Shaping a minibinder against the Flavobacterium DMP19 domain

The surface our binder covers is a patch of helices on a DNA mimic protein from Flavobacterium, the DMP19 C-terminal domain-containing protein. It mixes exposed aromatic rings with acidic side chains and asparagines. The binder has 75 residues. Every structure and outcome here is computed, and none has been measured.

The target sequence, possibly just one domain of the protein: MNIDLLKLKEKLKILSDDDFDFEVADYLLTVKFDGKPLSQIQRQVVSTNILDNEVFNGGFDQFYLNNEDEYIDDAIDGLREFGATKFLELAIKSKEIYLRDKELYTSDRNPYFDPLDDKFYELDHYGELRINYVKAHLDEIIE

The starting binder: HPTYKEMLIQQMEEKIEALDLTDDQRAKAEALLAETKKRMDEIEAAVPVGPEQFHLLSQAYLSFADKLAEIAAEN

Modelled complex:
Amino acid sequence: MNIDLLKLKEKLKILSDDDFDFEVADYLLTVKFDGKPLSQIQRQVVSTNILDNEVFNGGFDQFYLNNEDEYIDDAIDGLREFGATKFLELAIKSKEIYLRDKELYTSDRNPYFDPLDDKFYELDHYGELRINYVKAHLDEIIE
Amino acid sequence: HPTYKEMLIQQMEEKIEALDLTDDQRAKAEALLAETKKRMDEIEAAVPVGPEQFHLLSQAYLSFADKLAEIAAEN
């Protein structure tokens, strides 16, 4: 194990849950944007962070506008692995809407996402489930 | 609900409020907060909304958190 991964794992032990979550996502995105491949478990984790960031910033419409179908399948798999069943249902429904409507000639916000956005904002967020999953699989994710 | 940048700013403000800082440490923390906000504005102006922008914003937040911990450790 190289020294940078050891330092990261030591830092993760003392972080609050929120900072743990940010630090793991930062590591995975750094690997990705350096052009290095992510494993399946790594893609499942970080794709849920991307989903969260997009939906909280601009809803499911923004998520699909910016990313198309790049992250949705891995995010669905991650939500399933975390046991985030209410959010899993929303993500599956959002993909159905995306596939139904992606061939339309409009750049306008798709209003069919609005009820899913509302529910996403209303539910207690699944972040604790992701954090617990990462802690349980730390050596597979931080590698 | 807040934007991603607004959420990060709120978290930075809460971190400062949670610490029992001296007047000198608080002045340094507030200067660091202002510097970080400016960097986040520059990121938003330079990079479109999306995973890369969120990544850069999160890096600015994590740098703030590390530097705040250093300020809080001063005697």

At the outset, the binder's first helix lies against target F22, while its third runs past target D26, F33 and N53. Mutations always refer to the binder. Each candidate is built from, and compared with, the best so far, which we call the working design.

1. The combination L8F, V49F and D66G is predicted to hurt binding badly. In the working design, L8 rests on target F22, the backbone of loop residue V49 hydrogen-bonds to target N66, and D66 forms a salt bridge with target K11. The candidate has no reliable placement, so we cannot read its contacts. Glycine removes a charge and tends to loosen a helix, which may contribute.

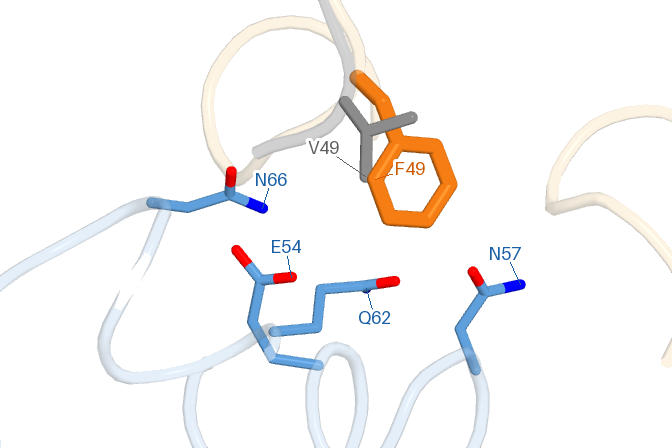
V49F beside target E54, N57, Q62 and N66, with the old side chain gray, the new one orange and target residues blue. The close-ups each come from a single predicted structure, whose polar contacts are dashed; the text goes by what most predictions agree on, which may be fewer bonds.

2. Given Y4I, L8K and H55N, the model expects greatly diminished binding. Y4 normally touches target F22 and N53, and H55 nestles among target D26, L29, T30 and F33. Again the complex is too uncertain to inspect. Losing both rings while putting a charge beside target F22 plausibly spoils the packing.

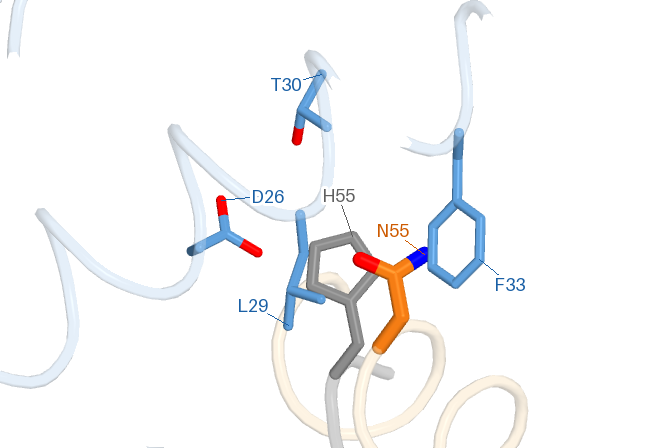
H55N with target D26, L29, T30 and F33.

3. The Q11L, Y61F candidate is judged better in predicted binding. Both positions, on the first and third helices, touch target F22 before and after. Phenylalanine gives up the tyrosine's hydrogen bond to target D19, while the backbone of binder Y4 gains one to target N57. Leucine probably suits an aromatic face better than polar glutamine does, though the mutations are not tested apart. We carry both forward.

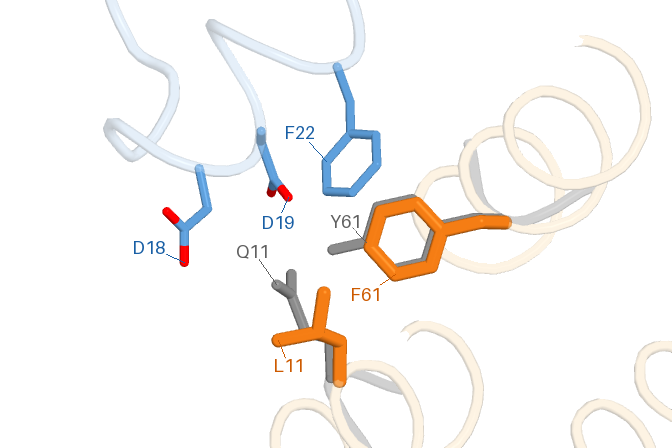
Y61F and Q11L near target D18, D19 and F22.

4. Together, L8Y, Q59E and F61H strongly hurt modelled binding. The new rings at 8 and 61 still meet target F22, but E59 replaces a hydrogen bond to target D26 with a nearby like charge. Elsewhere, binder P2 and M7 leave target F56, and Y4 loses its backbone bond. More polar surroundings for F22 may be costly, but we cannot single out a cause.

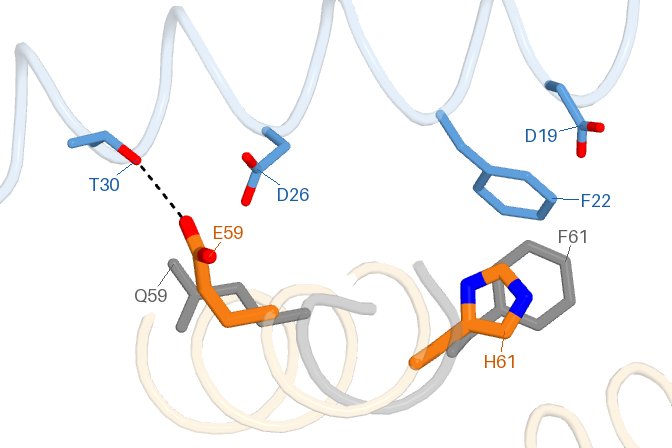
Q59E and F61H among target D19, F22, D26 and T30.

5. With E52V and S58T, the model expects much poorer binding. The original residues, both in the third helix, only graze target F33 and F22, respectively, and the candidate finds no dependable position. Those faint contacts do not explain the drop. One possibility is that valine and threonine, which branch close to the backbone, sit poorly in this helix.

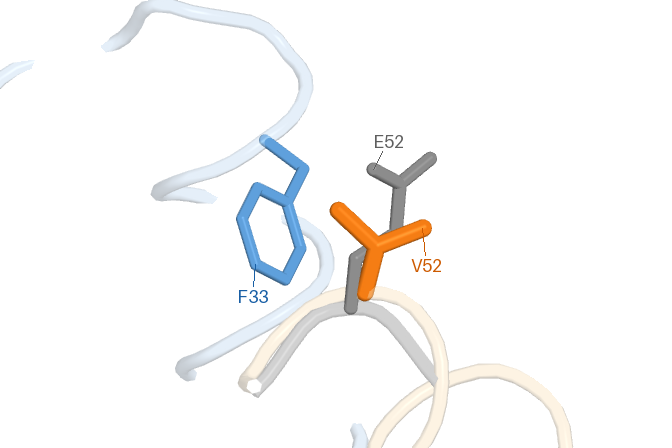
E52V near target F33, with the variant overlaid on the earlier design's pose.

6. Predicted binding for L8Y with F54Y is judged far worse. Y8 hardly reaches target F22. F54 lies against target N53, E54 and N57, whereas Y54 shifts to L29 and N53, hydrogen-bonding to the latter. Binder Y4 also gains hydrogen bonds, to target N53 and E54, but binder H1 and P2 let go of target F56. Notice that extra hydrogen bonds need not pay, perhaps because packing is sacrificed here.

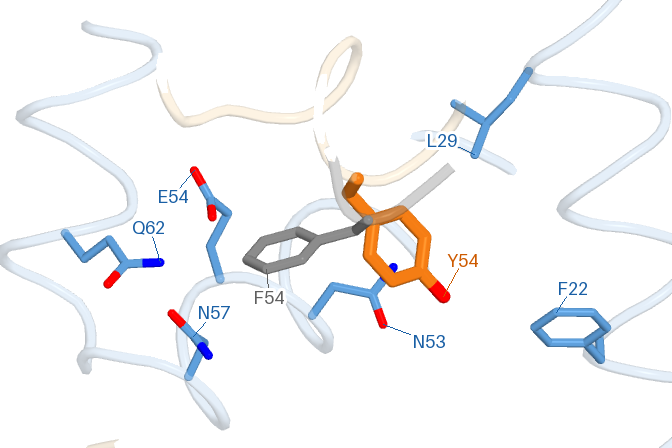
F54Y with target F22, L29, N53, E54, N57 and Q62.

7. The pair K15M and F61W is predicted to hurt binding. Methionine gives up the first helix's salt bridge to target D19 and makes no lasting contact in return. Tryptophan stays on target F22, which binder S58 now also packs against. The missing charge pair is a reasonable suspect, although the bulkier ring could matter too.

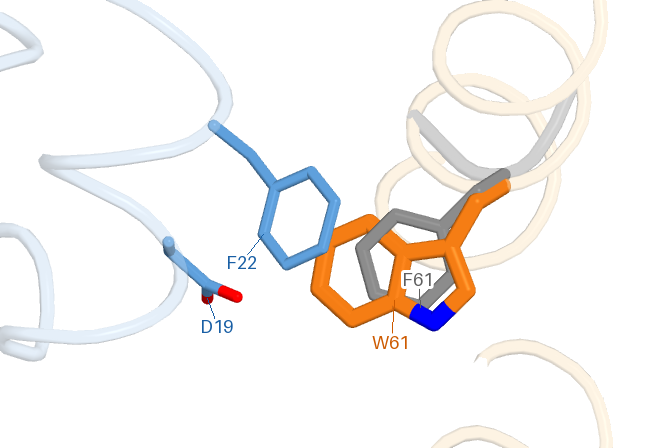
F61W beside target D19 and F22.

8. Given H1R, S58R and F61Y, the model expects improved binding. At the binder's tip, arginine keeps histidine's contacts with target F56 and Y121, including the hydrogen bond to F56's backbone. R58 reaches target F22 and A25, where serine scarcely touched F22. Y61 regains its hydrogen bond to target D19 and packs against it, while binder Y4 stops packing on target N57. Fuller coverage and positive charge near an acidic surface could both help. All three mutations join L11 in the working design.

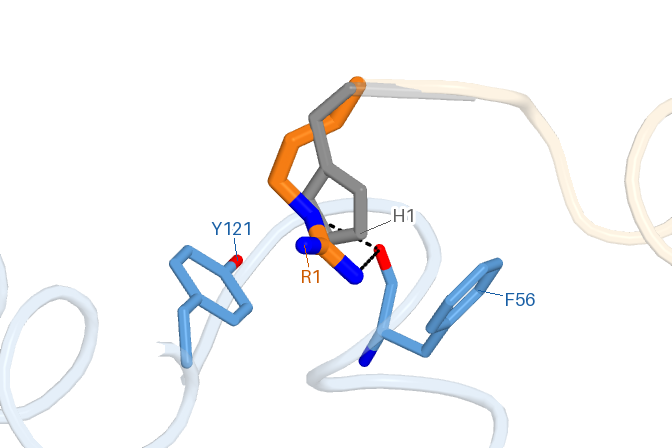
H1R next to target F56 and Y121.

9. The P51Y, F54S and R58M candidate is judged far worse in modelled binding. The binder settles in a different orientation. P51 rests on target I50 and N67, whereas Y51 touches I50, N53 and E54 and hydrogen-bonds to N49 and E54. Neither S54 nor M58 keeps a stable contact. The new tyrosine apparently cannot make up for what the phenylalanine and arginine provide.

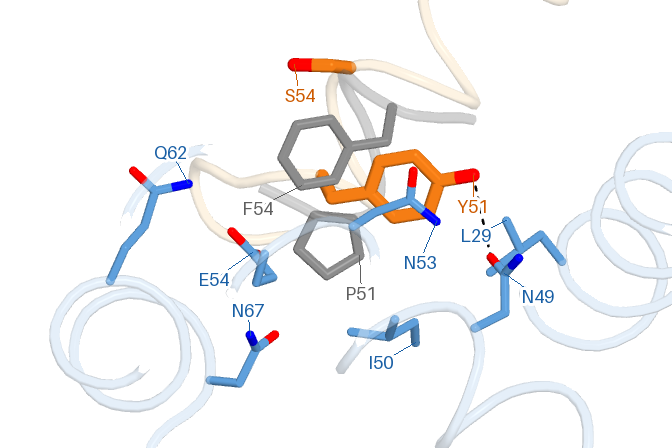
P51Y and F54S with target residues including N49, I50, N53, E54 and N67.

10. Combining Q59A with D66L hurts predicted binding. Alanine cannot make glutamine's hydrogen bond and only brushes target D26. Leucine removes a like charge near target E23, but also the salt bridge to target K11, and gains no firm contact. This charged stretch seems to prefer polar partners on the third helix.

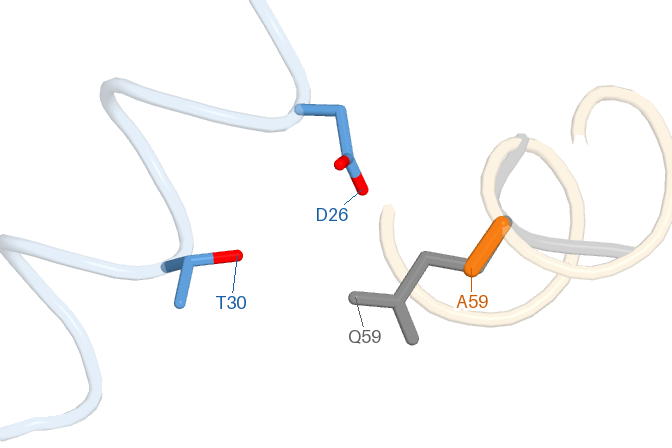
Q59A near target D26 and T30.

11. For F54S with H55K, the model expects sharply diminished binding. The binder again repositions. S54 abandons target N53, E54 and N57 to touch and hydrogen-bond with N66, while K55 retains only F33 among histidine's partners. These neighbouring rings probably help seat the third helix.

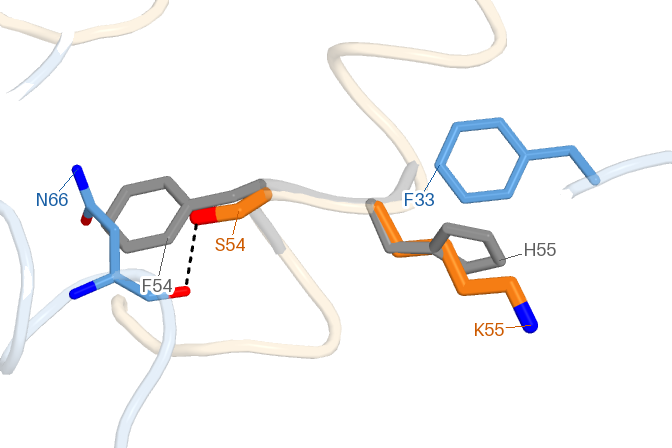
F54S and H55K near target F33 and N66, with the old binder overlaid on the new pose.

12. The R58L, L62Y candidate is judged much worse in predicted binding. L58 keeps target F22 and A25 and adds D26, but lacks arginine's charge. Y62 holds only target E23, where leucine also covers F22 and D26. Binder M7, F54 and H55 lose contact with target F56, N57 and D26, respectively. The larger tyrosine may push the helix out of place, though either mutation could be responsible.

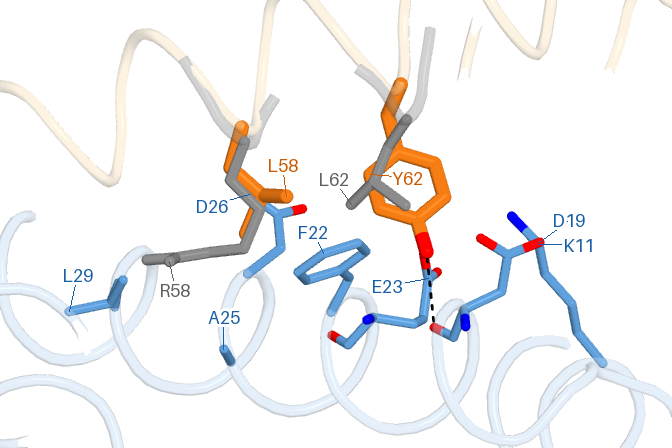
R58L and L62Y with target residues including F22, E23, A25 and D26.

13. The set V49F, P51G and Y61A is predicted to hurt binding severely. No trustworthy complex emerges. In the working design, V49 meets target N66, P51 meets I50 and N67, and Y61 spans D19 and F22. Glycine probably loosens the start of the third helix, and alanine cannot stand in for a ring and its hydroxyl.

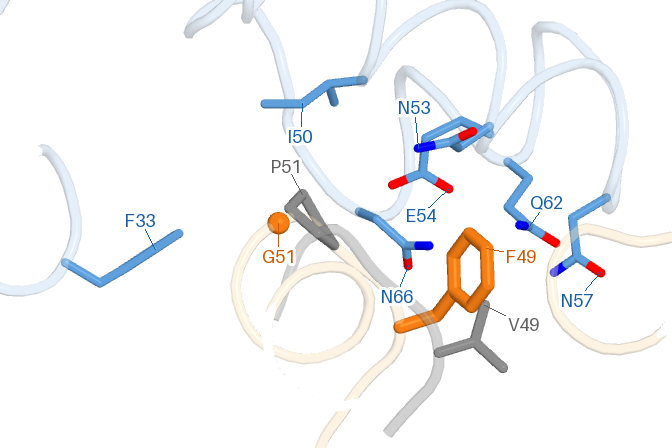
V49F and P51G with target residues including I50, N53, E54 and N66.

14. Given E52K and Q59E, the model expects essentially unaltered binding. Lysine packs against target F33, which glutamate only grazes. E59 again trades a hydrogen bond for a like charge beside target D26, and binder Y61 stops packing on target D19. The effects may cancel, or both may be small, so Q59E alone need not explain the fourth candidate's drop. We keep the working design.

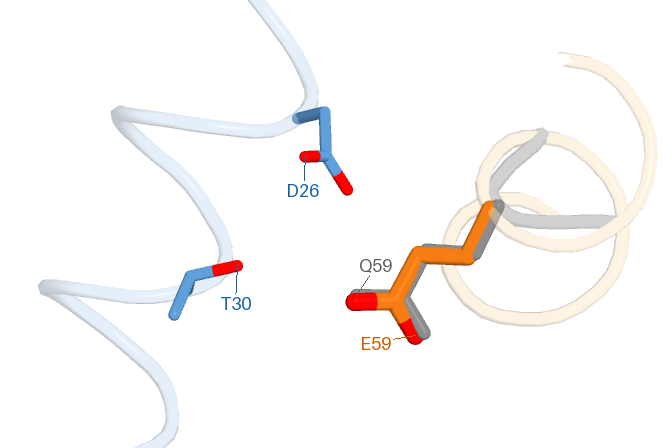
Q59E beside target D26 and T30.

15. Modelled binding for Y4Q with E52L is judged worse. Y4 packs against target N53 and bonds through its backbone to N57, while glutamine merely skims both. Binder M7 also leaves target F56. L52 does engage target F33, and binder R58 reaches target D26, but these gains seem too small to replace the tyrosine.

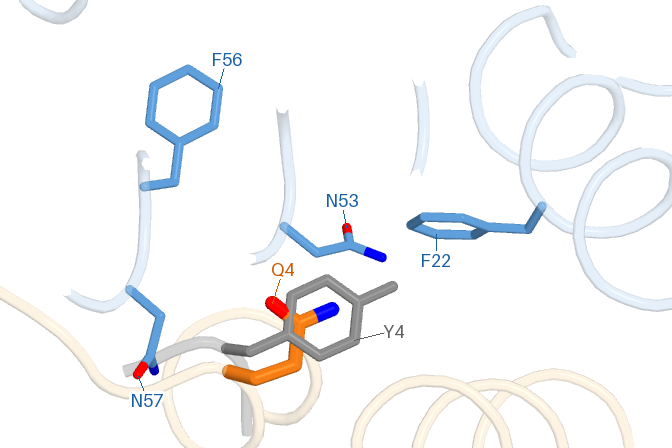
Y4Q with target F22, N53, F56 and N57.

16. Together, R1Q and F54L greatly hurt predicted binding. Glutamine keeps no lasting hold on target F56 or Y121. Leucine still touches target N53 and E54 but misses N57, and binder V49 loses its backbone bond to target N66. Both replacements are smaller, and they may simply fall short of their partners.

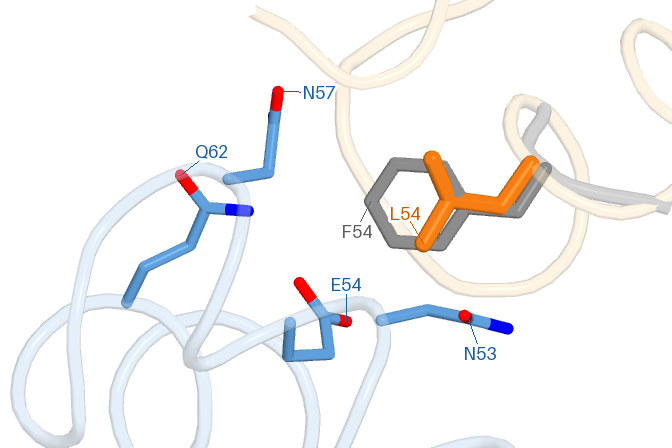
F54L among target N53, E54, N57 and Q62.

The best design overall is the eighth candidate, which differs from the start by H1R, Q11L and S58R, with position 61 back to tyrosine. Its predicted binding is far better than the start's, and its interface is modelled with confidence.

The final sequence: RPTYKEMLIQLMEEKIEALDLTDDQRAKAEALLAETKKRMDEIEAAVPVGPEQFHLLRQAYLSFADKLAEIAAEN

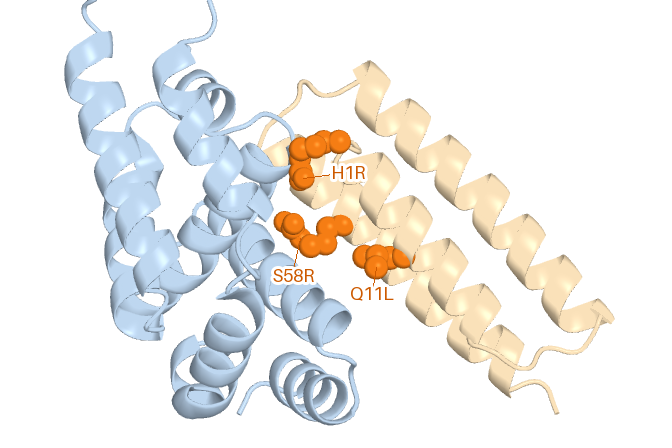
The whole final complex, with the target pale blue, the binder pale orange and side chains that differ from the start as orange spheres.

So what does this target want? Because mutations always come in groups, these preferences are inferences. The predictions favor surrounding target F22 with hydrophobic binder residues M7, L8, L11 and L62, together with the ring of Y61 and the long side chain of R58. They favor binder R1 against target F56 and Y121, Y4 and F54 beside target N53, and H55 between target D26 and F33, with V49 and P51 left in place.

At the charged edges, they favor binder K15 and Y61 facing target D19, D66 facing target K11, and a polar residue at 59 near target D26. Position 52 tolerates lysine, at least alongside E59. The predictions argue against shrinking the rings at 4, 54 and 55, adding bulk at 8 or 62, putting glycine into the third helix, and trading salt bridges for hydrophobic side chains with nothing to touch.